# Designing a minibinder for TrmO

The target is bacterial tRNA (N6-threonylcarbamoyladenosine(37)-N6)-methyltransferase, TrmO.

Target sequence: MFDVYPIGYVRKLDESRSEIELLPRFSEALKGVDRMEHLLILFWMHRFTPSHRRMMQVHPRGDTTREKLGVFALRSPMRPNPIGVTRVKLIEVRGNRLLVEGLDALDGSPVIDIKSG

Starting binder: GYVKLTKERVDSFLDVFKQFFTEEELKDLKKNIEVYEDKKGNILVYYKGKLVYKYKKDSDIDPKFMVYYHLLDVVQ

Here is the predicted structure of the unmutated complex.
């Protein structure tokens, strides 16, 4: 069996700032994160439906004058696994909560991974 | 900085994604969204006067699709 599960969730605070709250069992993985200036946030684009996830070809940048290409040749989030990757500025770490700037995930988005950025 | 896009350009953009909205949702979006761009390629999207999306070059996702994704949340 193959599973991916959330490590935390996004709470949007305003147009530029978000808080990521980790599930308590992952808090130990934050050791050293407070030293980082930036992080890569990998999040699940949970509002996409199965019909979005079945799209294997799309027009580049939505431009219908161009031929469709496979989604793996593009940056379309319409793809089998709609994962977003955004480089954010780390503002503060408080316990299991990260305050970040520049995250474009929707409120409530599952976070699936965090990497140094 | 920011320059407001014409209604024609915004409507044309929304029509690219029309299969993902009901006719009522599409009409509402065409009436109520405003899109701004600056010469650096940053994008602001407002829905009924409220900022709902700001594009910056730190995302791995194409900005047009990201605007579409945020609009899904606005009409739901």

All structures and binding effects here are computed predictions, not measurements.

## Trial 1

What happens to predicted binding with Asp73 to Glu, in the binder's third helix?

Result: It likely stays put. Either acid forms a salt bridge with target Arg47 and rests against target Leu106, so the extra length seems to add nothing. The starting design remains the reference.

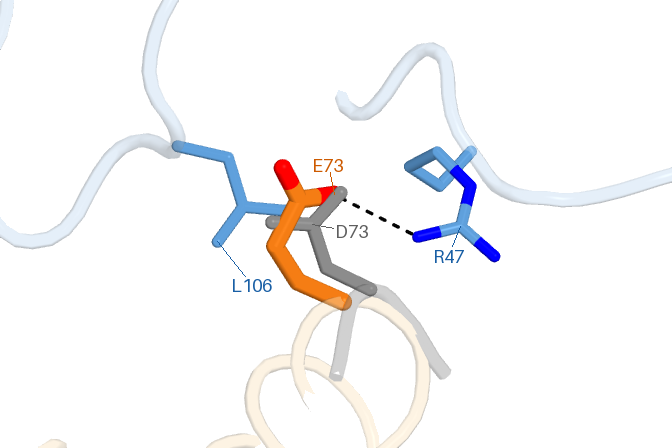
Asp73 to Glu beside target Arg47 and Leu106, with the old side chain gray, the new one orange and target residues blue. In every panel, a dashed line is a polar contact in that particular model; the text follows the consensus of the predictions, so the two can differ.

## Trial 2

Is predicted binding lower or higher after Asp60 to His, in a binder loop, and Lys64 to Leu, in the third helix?

Result: Neither; essentially the same. His60 keeps the backbone pairing with target Val85 but loses the other hydrogen bonds Asp60 makes. Leu64, like lysine, only grazes target Arg61. Neither swap is kept.

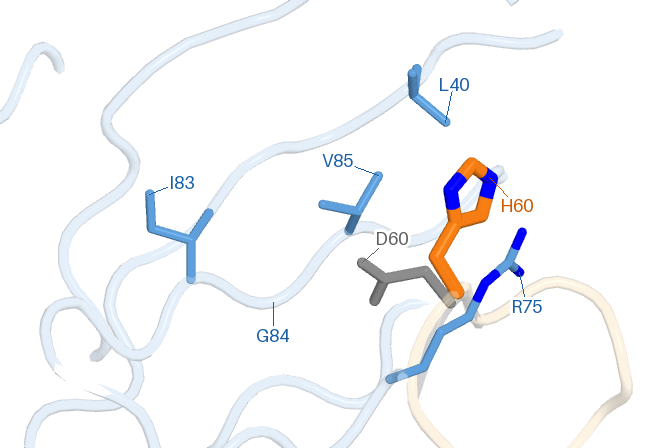
Asp60 to His near target Arg75, Gly84 and Val85.

## Trial 3

Weaker or stronger in the prediction: the binder with Phe20 to Lys, in the first helix, and Tyr53 to Gln, in the third strand?

Result: Weaker, and the reference stands. The variant cannot be placed reliably. In the reference, Phe20 lies against target His52, Met55 and Met78, while Tyr53 brushes target Asp104. A charge probably suits that methionine-rich patch poorly, though either swap could be responsible.

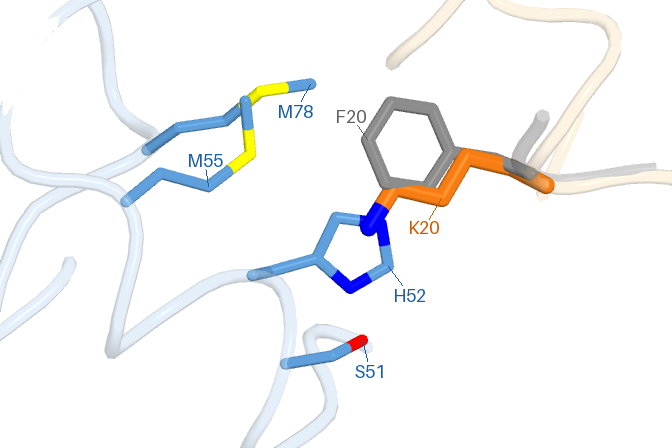
Phe20 to Lys, laid onto the earlier design's pose, near target His52, Met55 and Met78.

## Trial 4

What happens to predicted binding with Lys64 to Gln and Tyr69 to Asn, both in the third helix?

Result: It likely goes down, so both are dropped. No dependable binding arrangement emerges. Tyr69 ordinarily nestles among target Met45, Arg47, Phe48 and Leu106, hydrogen-bonding to the backbone of target His46 and Arg47. Asparagine lacks that bulk and reach, making it a likelier cause than the swap at peripheral Lys64.

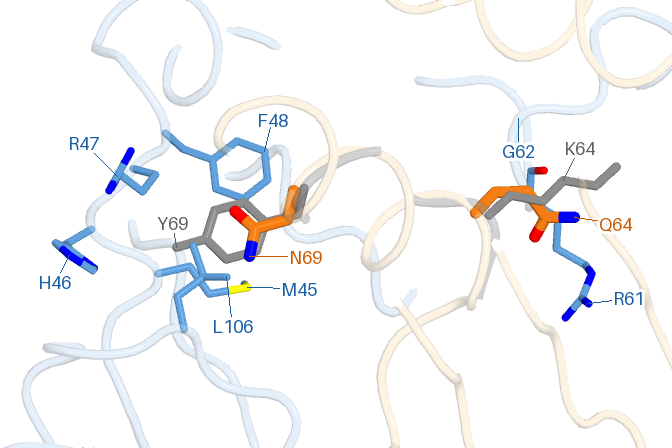
Tyr69 to Asn and Lys64 to Gln, with target Met45, Arg47, Phe48 and Arg61.

## Trial 5

Is predicted binding lower or higher after Asp60 to Ile and Asp73 to Asn?

Result: Neither, and the reference stays. Ile60 leans on target Arg75 and Val85, preserving the backbone pairing with Val85. Asn73 replaces the salt bridge to target Arg47 with a hydrogen bond. Neither negative charge appears essential.

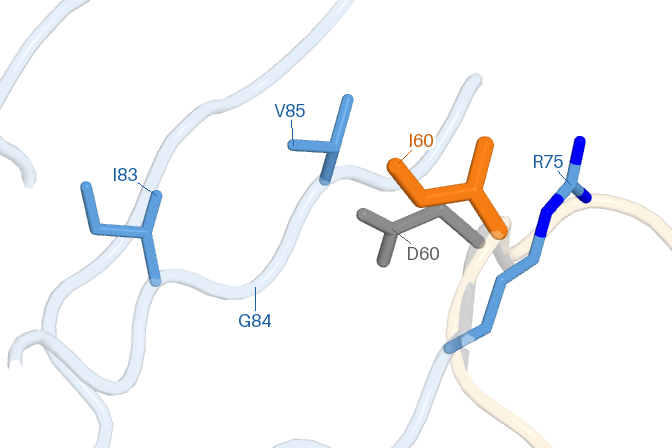
Asp60 to Ile near target Arg75 and Val85.

## Trial 6

Weaker or stronger in the prediction: the binder with Asp60 to Phe and Tyr69 to Phe?

Result: Weaker, with no trustworthy placement; both are discarded. Phe69 lacks the hydroxyl that reaches the backbone of target His46 and Arg47. Position 60 tolerates histidine and isoleucine, which points toward the missing hydroxyl, although Phe60 might also crowd target Val85.

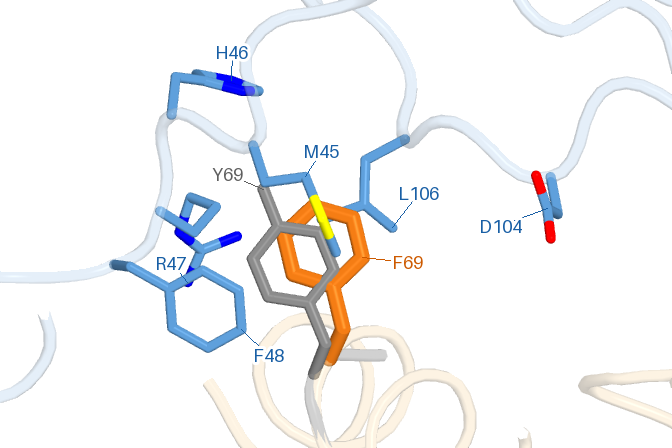
Tyr69 to Phe near target His46, Arg47 and Phe48.

## Trial 7

What happens to predicted binding with Lys64 to Tyr?

Result: It likely goes up, and this becomes the reference. Where lysine hardly meets target Arg61, tyrosine packs against it. An aromatic ring plausibly suits arginine better than another positive charge does. Nearby, binder Phe65 picks up target Val58, while binder Asp62 loses its salt bridge to target Arg61.

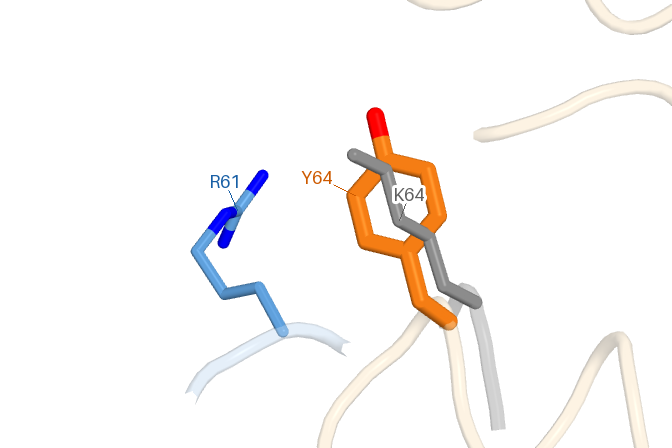
Lys64 to Tyr beside target Arg61.

## Trial 8

Is predicted binding lower or higher after Phe20 to Leu and Tyr69 to Phe?

Result: Much lower, so the reference holds. The variant's position is uncertain. Leucine offers less surface to target Ser51, His52, Met55 and Met78, and Phe69 again cannot hydrogen-bond to the target backbone. Every swap of Tyr69 so far accompanies a loss, but none is tested alone.

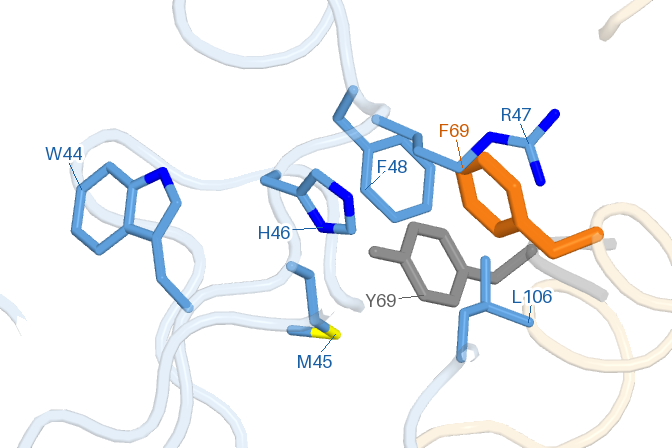
Tyr69 to Phe among target Met45, His46, Arg47 and Leu106.

## Trial 9

Weaker or stronger in the prediction: the binder with Ile61 to Ser, in the loop before the third helix, and Phe65 to Tyr, within that helix?

Result: Much stronger, and both enter the reference. Tyr65 retains the ring's contacts, including target Val58, Arg61, Pro77 and Met78, and adds a hydrogen bond to the backbone of target His59. Ser61 still touches target Pro77 but gives up target Met45 and Gly84. The new hydroxyl on the ring is an appealing explanation, but the swaps share the credit.

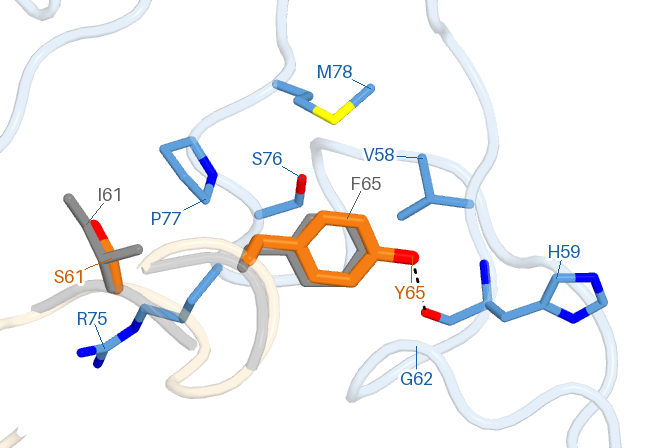
Phe65 to Tyr and Ile61 to Ser, with target Val58, His59, Pro77 and Met78.

## Trial 10

What happens to predicted binding with Gln76 to Asn, at the binder's C-terminus?

Result: It likely stays put, and the swap is not adopted. Glutamine hydrogen-bonds to target Arg47, which the shorter asparagine scarcely reaches. This bond at the chain's end apparently contributes little.

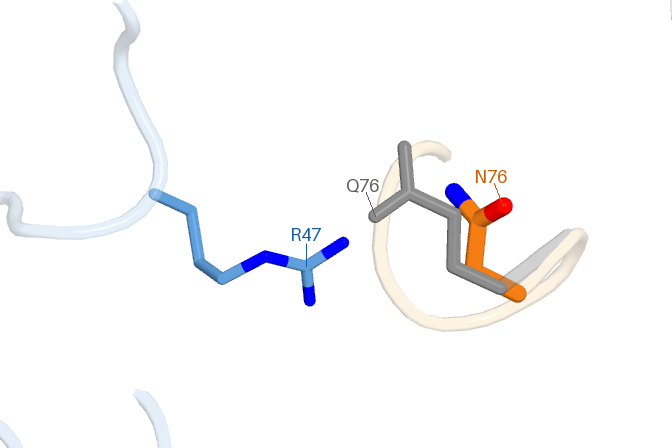
Gln76 to Asn near target Arg47.

## Trial 11

Is predicted binding lower or higher after Val16 to Phe, in the first helix, and Leu51 to Phe, in the third strand?

Result: Lower, so neither is kept. Phe16 trades valine's contact with target Gly62 for target His59 and Thr64, and Phe51 settles against target Glu15, which leucine only skims. However, binder Arg9 and Ser12 lose their hydrogen bonds to target Arg61 and Thr64. The bulkier Phe16 may disturb how the first helix sits.

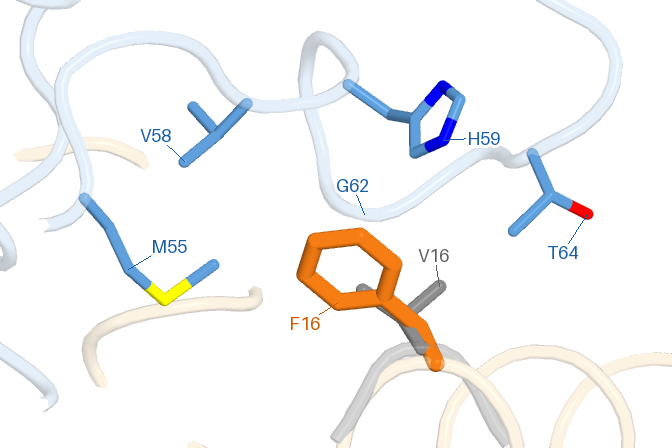
Val16 to Phe near target His59, Gly62 and Thr64.

## Trial 12

Weaker or stronger in the prediction: the binder with Leu51 to Arg and Tyr65 to Glu?

Result: Weaker; the reference is unchanged. Arg51 gains a salt bridge to target Glu15, and Glu65 hydrogen-bonds to target Ser76. But Glu65 loses tyrosine's hold on target Val58, His59, Arg61 and Gly62, which probably outweighs the new polar bonds.

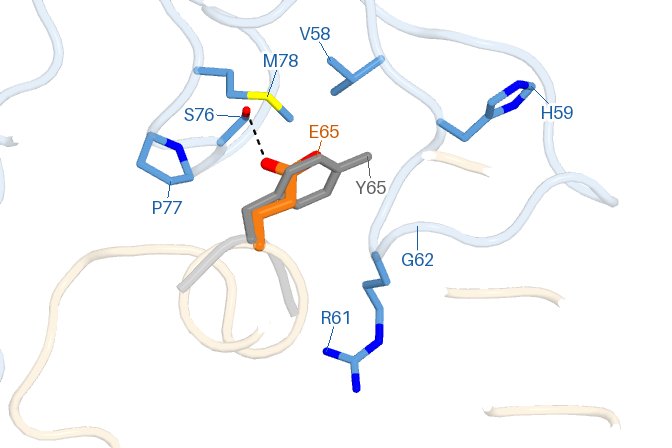
Tyr65 to Glu among target His59, Arg61, Ser76 and Met78.

## Trial 13

What happens to predicted binding with Asp73 to Glu in the current reference?

Result: It likely stays put, and Asp73 remains. As in trial 1, glutamate preserves the salt bridge to target Arg47 and the contact with target Leu106. Either length appears acceptable.

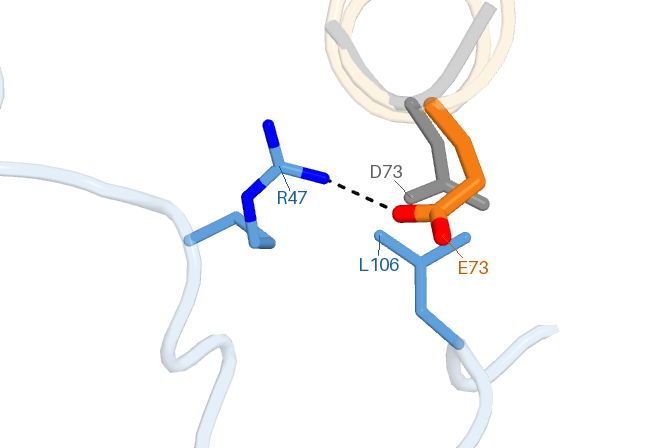
Asp73 to Glu with target Arg47 and Leu106.

## Trial 14

Is predicted binding lower or higher after the loop swaps Asp60 to Glu and Ser61 to Asp?

Result: Much lower, and both are rejected. Glu60 gains a salt bridge to target Arg75, while Asp61 leaves target Pro77 and hydrogen-bonds to the backbone of target Val85. Binder Asp58, meanwhile, loses its backbone pairing with target Arg87. The swaps may distort the loop or bury a charge at a cost.

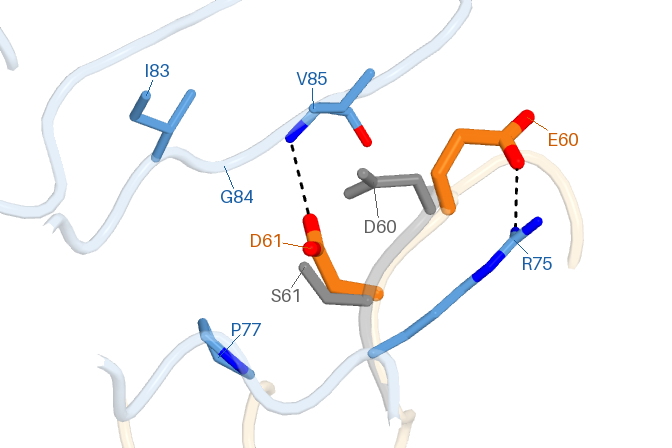
Asp60 to Glu and Ser61 to Asp near target Arg75, Pro77 and Val85.

## Trial 15

Weaker or stronger in the prediction: the binder with Ser59 to Glu, in the same loop?

Result: Much weaker, so Ser59 stays. Serine sits lightly beside target Val85, Thr86 and Asp104, whereas glutamate brings a negative charge close to Asp104. Repulsion is the likely cause. Binder Tyr53 also loses its hydrogen bond to target Asp104, and binder Asp58 its pairing with target Arg87.

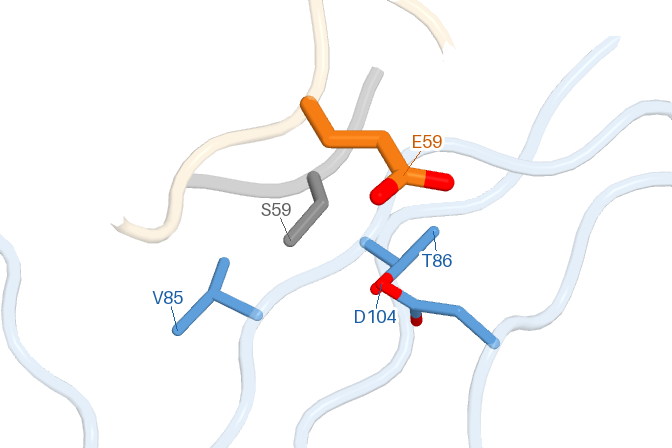
Ser59 to Glu near target Val85, Thr86 and Asp104.

## Trial 16

What happens to predicted binding with Arg9 to Leu, in the first helix?

Result: It likely goes down, and Arg9 is retained. Arginine hydrogen-bonds to the backbone of target Arg61, while leucine finds no lasting contact. Binder Phe17 also leaves target Met78, suggesting that the long polar side chain helps tether this helix.

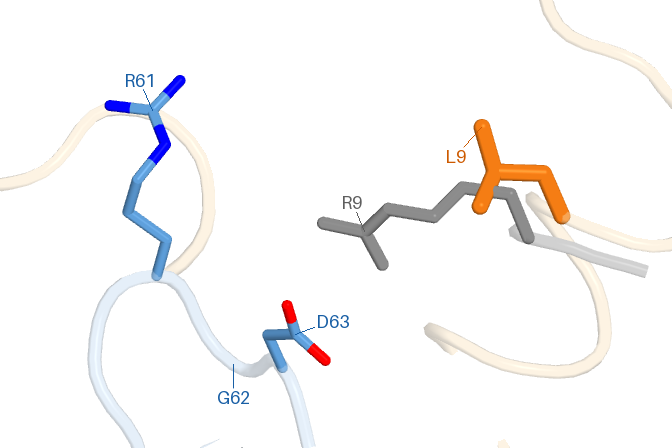
Arg9 to Leu near target Arg61, Gly62 and Asp63.

## Trial 17

Is predicted binding lower or higher after Phe20 to Trp and Leu51 to Phe?

Result: Higher, and both join the reference. Trp20 still covers target His52, Met55 and Met78 and adds a hydrogen bond to target Ser51, which its ring NH can supply. Phe51 again firms up contact with target Glu15. Both are plausible contributors, and neither is tested alone.

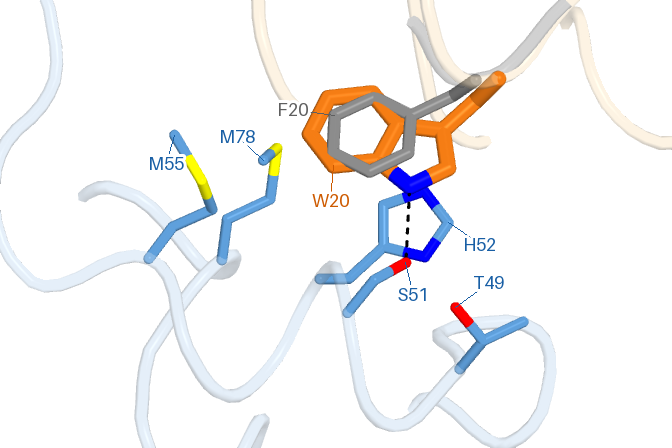
Phe20 to Trp among target Ser51, His52, Met55 and Met78.

## Trial 18

Weaker or stronger in the prediction: the binder with Val16 to Phe and Ile43 to Thr, the latter in the second strand?

Result: Much weaker; both are dropped. Phe16 reaches beyond target Gly62 to His59 and Thr64, but binder Arg9 loses its hydrogen bond to target Arg61, as in trial 11, and binder Glu37 loses its salt bridge there. Position 43 has no stable target contact either way, so contacts cannot explain any part it plays.

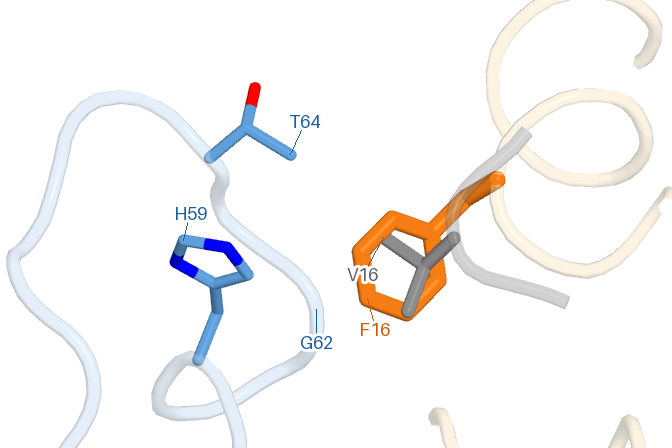
Val16 to Phe beside target His59, Gly62 and Thr64.

## Trial 19

What happens to predicted binding with Tyr65 to Leu?

Result: It likely goes down, so Tyr65 stays. Leucine touches only target Ser76 and Pro77, abandoning the rest of the pocket and the hydrogen bond to target His59. Hydrophobicity alone seems insufficient without the ring's reach.

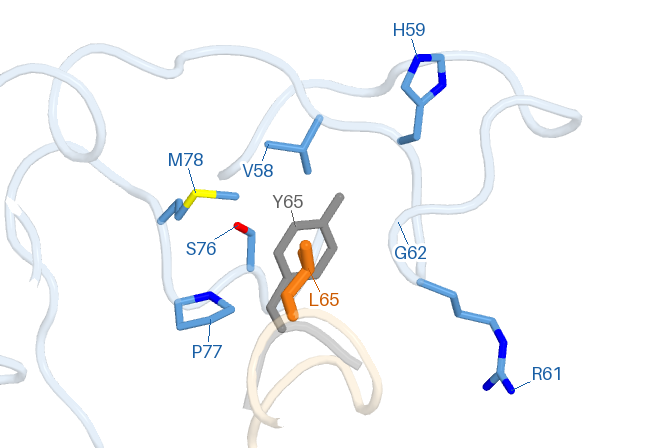
Tyr65 to Leu among target Val58, His59, Ser76 and Pro77.

## The final design

The best design comes from trial 17 and is predicted to bind far better than the start. It carries Phe20 to Trp, Leu51 to Phe, Ile61 to Ser, Lys64 to Tyr and Phe65 to Tyr.

Final binder: GYVKLTKERVDSFLDVFKQWFTEEELKDLKKNIEVYEDKKGNILVYYKGKFVYKYKKDSDSDPYYMVYYHLLDVVQ

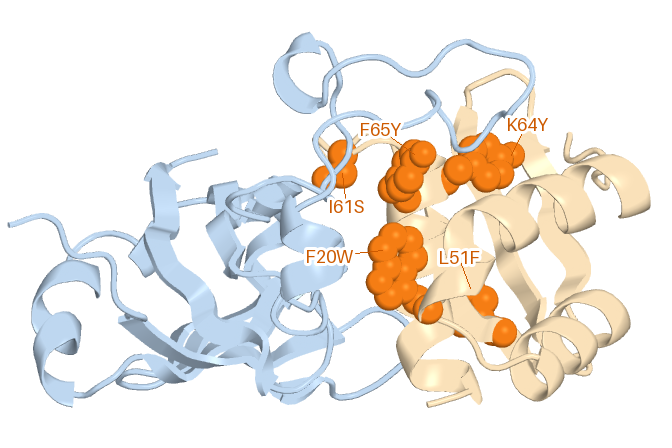
The final complex, with the target pale blue, the binder pale orange and side chains that differ from the start as orange spheres.

## What this target wants

The predictions favor aromatic side chains that can also hydrogen-bond. Binder Tyr65 spans the pocket between target His59 and Met78, Tyr69 reaches the backbone of target His46 and Arg47, and Trp20 covers the methionine patch while bonding to target Ser51. Binder Tyr64 adds a ring against target Arg61, and Phe51 rests on target Glu15, though its own contribution is uncertain.

The first helix appears to need a long hydrogen-bond donor at position 9 and a compact residue at 16. In the binder's loop, the predictions favor small, uncharged residues at 59 and 61, with the backbone pairings to target Val85 and Arg87 intact. Binder positions 60, 73 and 76 look more forgiving.

The changes to avoid are an acid beside target Asp104 and a nonaromatic residue at binder position 65. Paired swaps also caution against shrinking position 20, enlarging 16 or removing the Tyr69 hydroxyl. New salt bridges do not appear to repay lost ring packing or backbone pairing.